# Mutations in a minibinder against endoribonuclease YbeY

The target is endoribonuclease YbeY from *Caldicellulosiruptor saccharolyticus*.

Target sequence: MKIIIQNQQDKYQIDESISKIIEDSVLNTLKIFMDDENYEISVMIVDNQFIKELNKHYRSIDKETDVLSFPIFEFKNGELQEDIAIVEEEIPLGDIVISIEKAYEQAKEFGHSVEREIAYLTVHSVLHLLGFDHIEEEDRMLMRKYEEMVLEGMGLTR

Starting binder sequence: MDIDQYPPIAFAFLYYMKYGKEALEELLYGTDDNSRKFRHMRAYYENHKDKLEEQAKKNEGFKDFV

Co-folded model of the target and the binder:
Amino acid sequence: MKIIIQNQQDKYQIDESISKIIEDSVLNTLKIFMDDENYEISVMIVDNQFIKELNKHYRSIDKETDVLSFPIFEFKNGELQEDIAIVEEEIPLGDIVISIEKAYEQAKEFGHSVEREIAYLTVHSVLHLLGFDHIEEEDRMLMRKYEEMVLEGMGLTR
Amino acid sequence: MDIDQYPPIAFAFLYYMKYGKEALEELLYGTDDNSRKFRHMRAYYENHKDKLEEQAKKNEGFKDFV
């Protein structure tokens, strides 16, 4: 199992507690759906300007967002939809990009810690890599259920 | 474009949009680099190349600014 965290911004300090929260959020989300330890995820912590540029080119939306997820394989509700030739030791799931500025803004707006907001955004992003979406109301409720389950398990409730 | 300043998949996507299919293929397969970044970029490309081609056609104006 490999979780690679890279900081590409200087607006806020990223200390070990924030890195630990991101790691725990990834691990606790993945273990709901996957039993093995041979997956790889990268997480990049950026600012609003960086994620806005990326969002513009990747989704053709010229605005800031809180997170972006870049999946490699097709999943649906936590289940792999493809036959992957298991010739590699590790399965690359994709990339997650989190705006630390948005995390701070949203923590203030919603009245919780930035640590809780970062955990939420990380869980949310991992679920997107695993093929969850929130287009339909049923899908939104399912995704919220897993988000709350992971956050409660980490002691990061309201 | 600096490969180390982007997540691997984001870099592969932007590189394709800026320089085209042949340039990305030369980057990915013109080397023996088997690092995590290259493994991830190759996996992404092989699973998304039809979508990348379609997206590049929609983004013709994008090439004019890069």

All structures and binding outcomes here are computed predictions, and none has been measured.

## Methionine in place of Phe13, lysine in place of Arg39

Following these two binder mutations, the predicted complex is about as stable as before. Met13 keeps phenylalanine's contact with target Tyr58 but not with His57, and Lys39 lacks arginine's salt bridge to target Glu40. The contacts do not explain why these losses cost so little. The starting design remains the current lead.

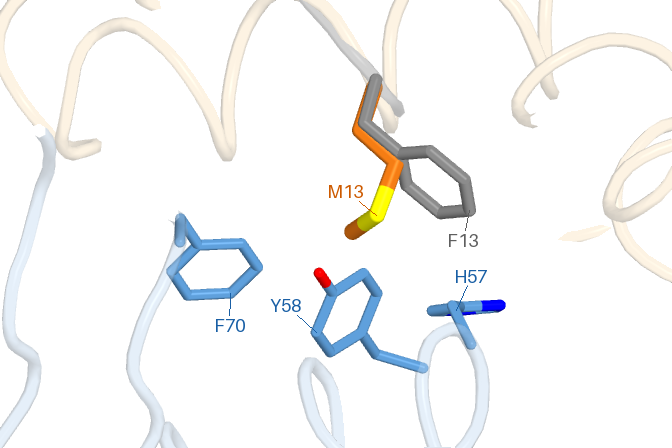
Methionine (orange) in place of Phe13 (gray), with target His57, Tyr58 and Phe70 in blue. Each close-up shows one of several predicted models, with close polar atoms joined by dashes; only those that persist from model to model count as bonds in the text.

## Tyrosine in place of both Ile9 and Phe13

This candidate models two tyrosines in the binder's first helix, and they appear to impair binding. In the current lead, Ile9 lies against target Phe70, Ile72, Gly94 and Asp95, and its backbone hydrogen-bonds to Asp95. A bulky ring may crowd that site, but the pose is uncertain and neither mutation is isolated.

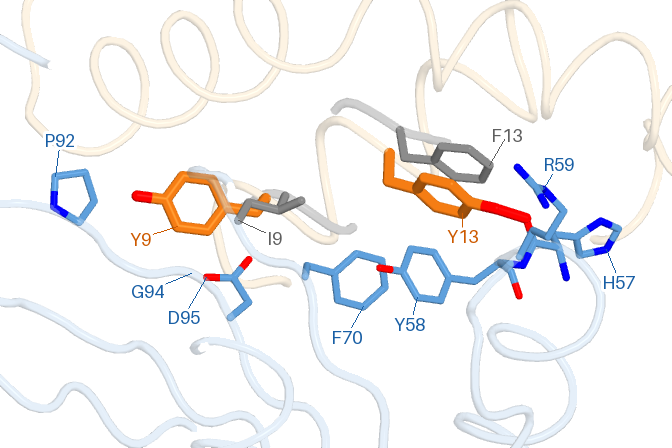
Tyrosine in place of Ile9 and Phe13, with target residues including His57, Tyr58, Phe70 and Asp95.

## Proline in place of Ile9

With proline at position 9, the binder is predicted to underperform the current lead. No reliable pose emerges. Proline has no amide hydrogen and restricts the backbone, so it plausibly disrupts the hydrogen bond to target Asp95.

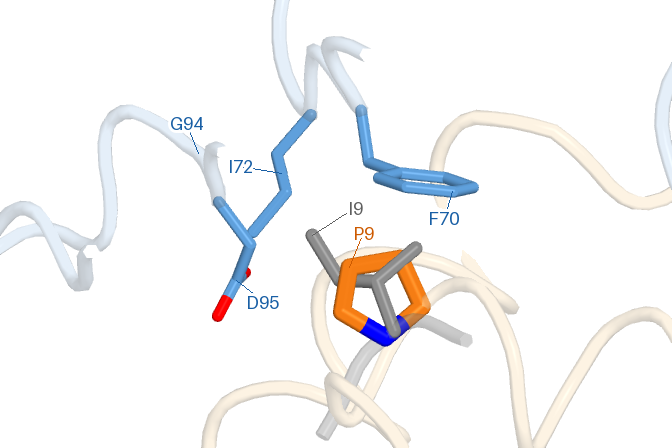
Proline in place of Ile9, with target Phe70, Ile72, Gly94 and Asp95.

## Lysine in place of Asn47

Lysine at this third-helix position is expected to make the binder neither tighter nor looser. Asparagine's contact with target Phe73 gives way to a salt bridge with target Glu82. Elsewhere, binder Ala10 gains a backbone hydrogen bond to target Asp95, and binder Leu14 meets target Leu54. These changes bring no clear advantage, and the mutation is not kept.

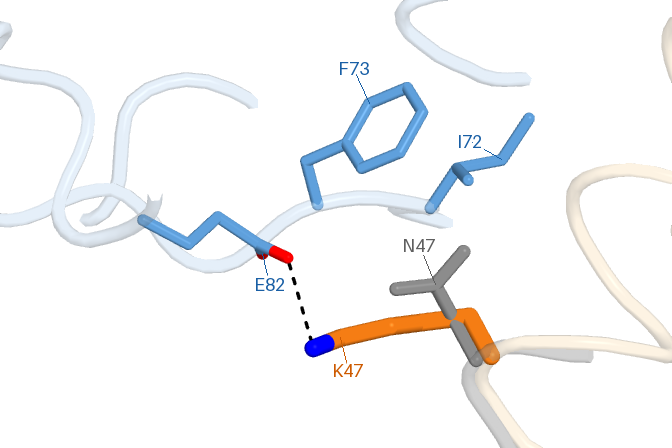
Lysine in place of Asn47, with target Ile72, Phe73 and Glu82.

## Alanine in place of Asp4, histidine in place of Tyr6

Following these mutations in the binder's N-terminal loop, the modeled complex is less stable. In the current lead, the Asp4 backbone hydrogen-bonds to target Gln6, and Tyr6 rests on target Phe50. The smaller, more polar histidine may cover that aromatic surface poorly, although the candidate cannot be placed reliably and either mutation could be responsible.

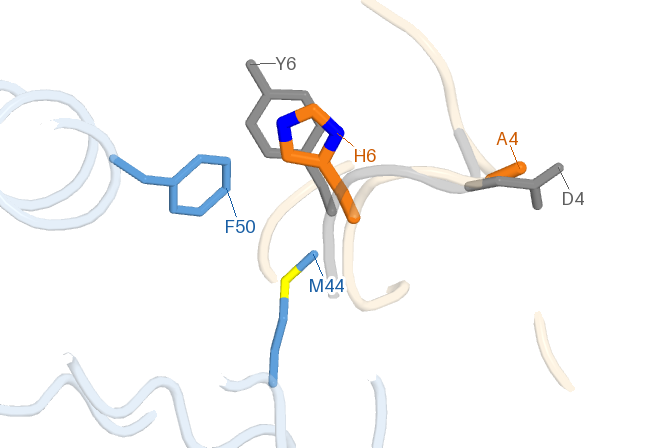
Histidine in place of Tyr6 and alanine in place of Asp4, with target Met44 and Phe50.

## Glutamate in place of Asp32, leucine in place of Ala43

Modeled together, these mutations appear to enhance binding. Binder Ala43, in the third helix, only grazes target Ile72 and Pro92, whereas the longer leucine reaches the nonpolar side chain of target Ile86. Binder position 32, in a loop, makes no lasting contact with either residue in place, so leucine is the likelier contributor, though it is not tested alone.

The binder's first helix also gains contacts with target Leu54, Phe70 and Asp95, while binder His40 lets go of target Glu40. This candidate becomes the current lead.

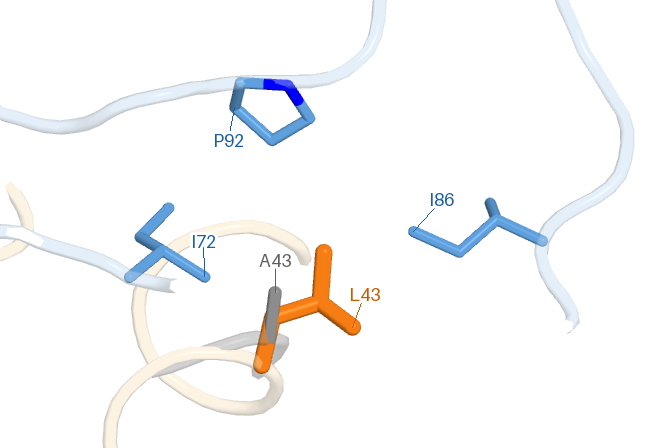
Leucine in place of Ala43, with target Ile72, Ile86 and Pro92.

## Isoleucine in place of Leu43, valine in place of Phe62

With both mutations present, the binder is predicted to match the current lead. Ile43 retains target Ile86 and adds Phe73 and Pro92, while Val62, in the binder's C-terminal loop, gives up phenylalanine's contacts with target Ser60, Ile61 and Asp62. A salt bridge to target Glu88 appears and one to Glu53 disappears. Gains and losses may cancel, and neither mutation is carried forward.

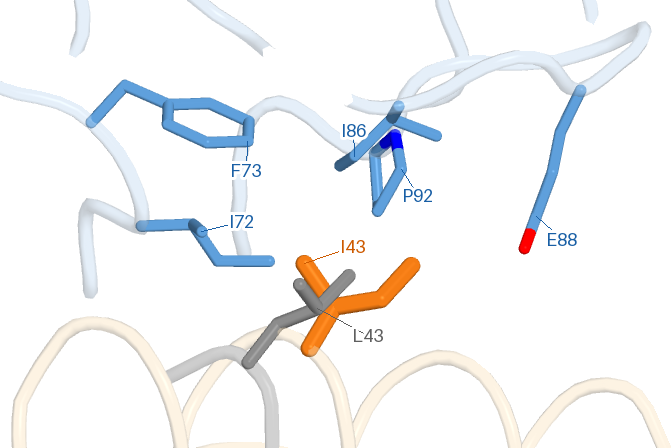
Isoleucine in place of Leu43, with target Ile72, Phe73, Ile86, Glu88 and Pro92.

## Arginine in place of Ala10

Arginine at position 10 is predicted to make a far looser binder. The small Ala10 sits against target Phe70, with its backbone bonded to target Asp95. No dependable pose is found for arginine, but burying a long, charged side chain in largely nonpolar surroundings is a plausible penalty, even with an aspartate nearby.

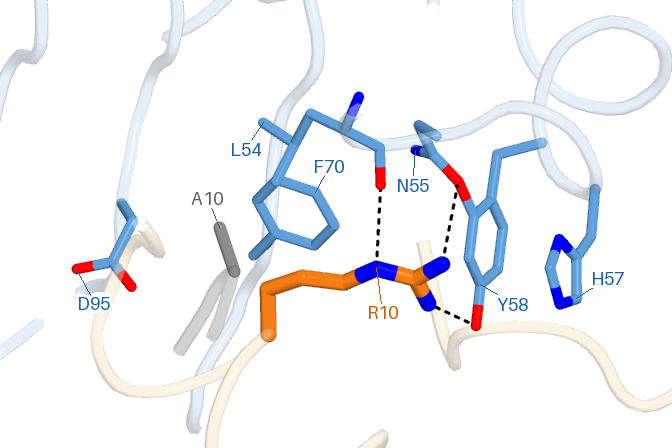
Arginine in place of Ala10, with target residues including Leu54, Tyr58, Phe70 and Asp95.

## Tyrosine in place of Phe65

Following this mutation near the binder's C-terminus, the computed complex is about equally stable. Phe65 leans on target Lys56 and His57, whereas tyrosine forms no persistent contact. This suggests that the packing contributes little in the current lead, which stays unchanged.

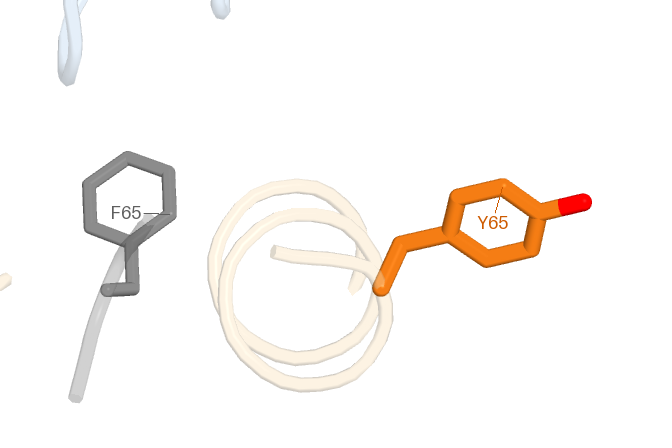
Tyrosine in place of Phe65, with the old binder overlaid on the new pose and no target residue close enough to draw.

## Tyrosine in place of Ile9, alanine in place of Leu43, valine in place of His48

This candidate models three mutations, which appear to impair binding severely. They remove the isoleucine beside target Phe70, the leucine that reaches target Ile86, and the histidine that hydrogen-bonds to the backbone of target Pro71 and Ile72. A valine side chain cannot supply such bonds. The pose is unresolved, and the loss cannot be assigned to any one mutation.

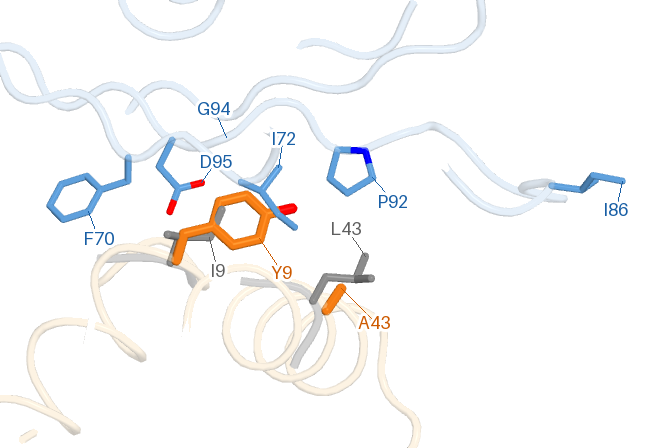
Tyrosine in place of Ile9 and alanine in place of Leu43, with target residues including Phe70, Ile72, Ile86 and Asp95.

## Lysine in place of Ile9

With lysine at position 9, the binder is predicted to fall far short of the current lead. Although lysine could in principle pair with target Asp95, no well-defined binding arrangement results. Its length and charge probably suit target Phe70 and Ile72 much less than the compact, nonpolar isoleucine does.

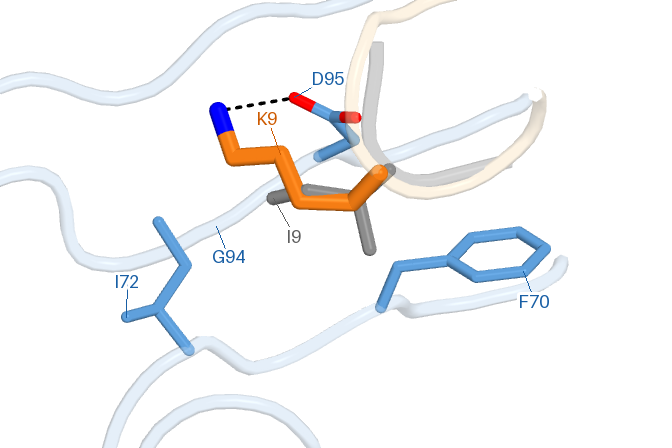
Lysine in place of Ile9, with target Phe70, Ile72, Gly94 and Asp95.

## Leucine in place of Ala10

Leucine at position 10 is predicted to make a far tighter binder. It preserves alanine's contact with target Phe70 and the backbone bond to Asp95, and it extends to target Met44 and Leu54. Leucine apparently fills a hydrophobic pocket that alanine leaves partly empty, so arginine's difficulty here is more likely charge or shape than a need for a tiny residue.

The binder's N-terminal loop also gains contacts with target Gln6 and Met44, while binder Leu14 and Met17 lose theirs with target His57. This candidate becomes the current lead.

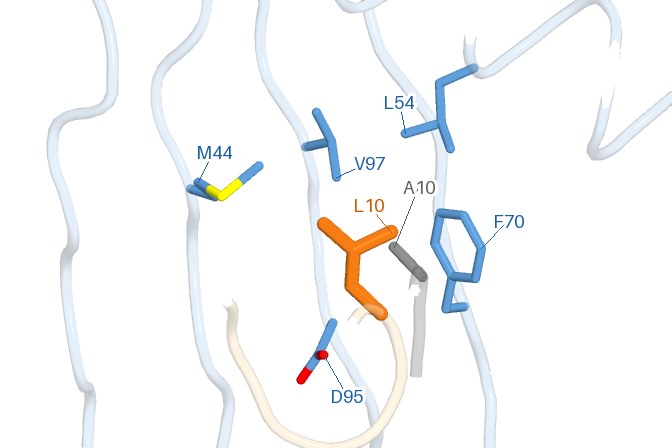
Leucine in place of Ala10, with target Met44, Leu54, Phe70, Asp95 and Val97.

## Asparagine in place of both Gln5 and Pro8

Following these mutations, the predicted complex is much less stable. The backbone hydrogen bond from binder position 5 moves from target Gln6 to Gln8, and Asn8, like proline, only brushes target Asp95. Such modest changes do not explain so large a loss. Proline may help hold the start of the first helix in shape, but its role is not isolated.

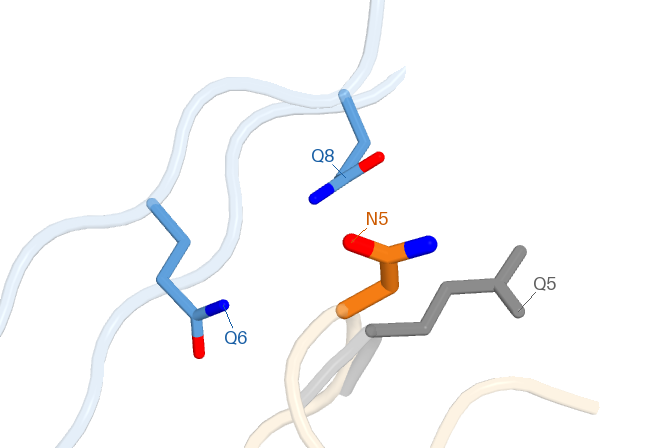
Asparagine in place of Gln5, with target Gln6 and Gln8.

## Arginine in place of both Pro7 and Asn47, serine in place of Asn59

Modeled as a set, these mutations appear to weaken binding greatly. Binder Pro7 nestles against target Gln6, Ser42, Met44 and Asp95, whereas Arg7 holds none of them. The pose shifts, and binder Tyr6 leaves target Phe50.

Binder Arg47 engages target Ile72, Phe73 and Glu82, and binder Ser59 stays on target His57 but loses the bond to its backbone. Removal of the proline is the most plausible cause, though it is not tested separately.

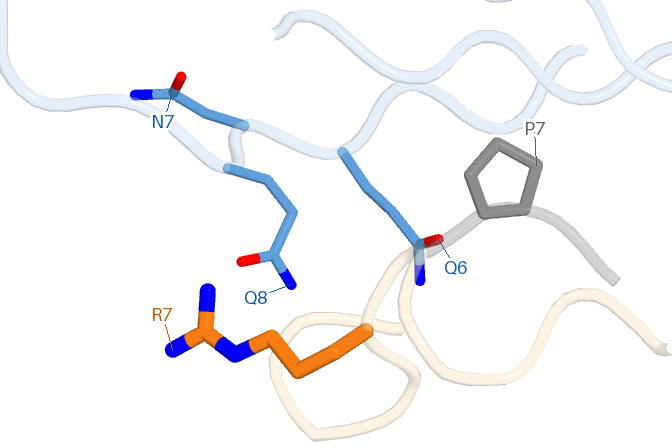
Arginine in place of Pro7, with the old binder overlaid on the new pose beside target Gln6, Asn7 and Gln8.

## Phenylalanine in place of Tyr6

With phenylalanine at position 6, the binder is expected to match the current lead. Either ring lies against target Met44 and Phe50, which suggests that the hydroxyl is dispensable. Among other changes, binder Arg39 gains a salt bridge to target Glu89 as binder Arg36 loses one to target Glu40. Tyrosine is retained.

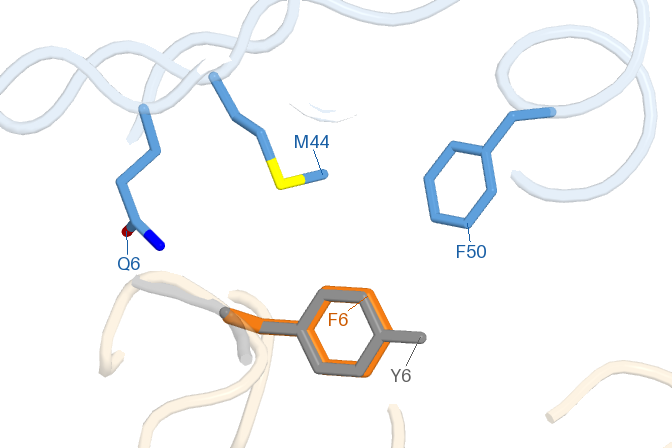
Phenylalanine in place of Tyr6, with target Gln6, Met44 and Phe50.

## Lysine in place of Gln5, alanine in place of Ile9, arginine in place of Asn47

These mutations are predicted to make a tighter binder than the current lead. Lys5 hydrogen-bonds through its backbone to target Gln8 as well as Gln6. Ala9 gives up target Phe70, Ile72 and Gly94 but keeps the backbone bond to Asp95, which may be why it is tolerated where proline and lysine are not.

Binder Arg47 lies along target Ile72 and Phe73 and forms a salt bridge with Glu82, all residues that asparagine scarcely reaches. No single mutation can be credited, and all three are carried forward.

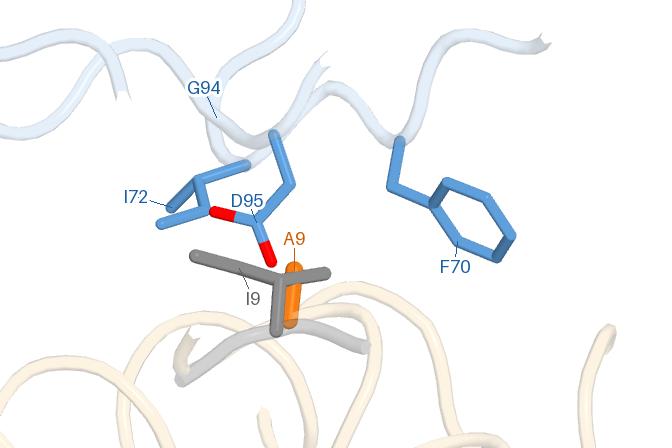
Alanine in place of Ile9, with target Phe70, Ile72, Gly94 and Asp95.

## The final design and what the predictions favor

This last candidate is the best overall, with predicted binding far stronger than at the start. It carries lysine in place of Gln5, alanine in place of Ile9, leucine in place of both Ala10 and Ala43, glutamate in place of Asp32, and arginine in place of Asn47.

Final binder sequence: MDIDKYPPALFAFLYYMKYGKEALEELLYGTEDNSRKFRHMRLYYERHKDKLEEQAKKNEGFKDFV

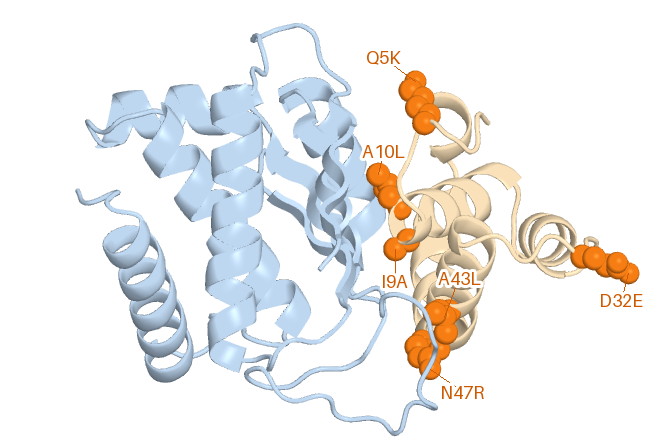
The final complex, with the target pale blue, the binder pale orange and side chains that differ from the start as orange spheres.

The predictions most clearly favor leucine at binder position 10, set among target Met44, Leu54 and Phe70, with the backbone of binder positions 9 and 10 bonded to target Asp95. Position 9 accepts isoleucine or, in the combination tested, alanine. Just before it, the models favor an aromatic ring at position 6 against target Met44 and Phe50, and retention of binder Pro7 and Pro8.

In the binder's third helix, the favored pattern is a branched hydrophobic residue at 43 near target Phe73 and Pro92, arginine at 47 reaching target Glu82, and histidine at 48 bonding to the target backbone. The evidence for these positions and for the prolines comes from combined mutations. The predictions argue against lysine, proline and probably tyrosine at binder position 9, and against arginine at position 10 and probably at position 7.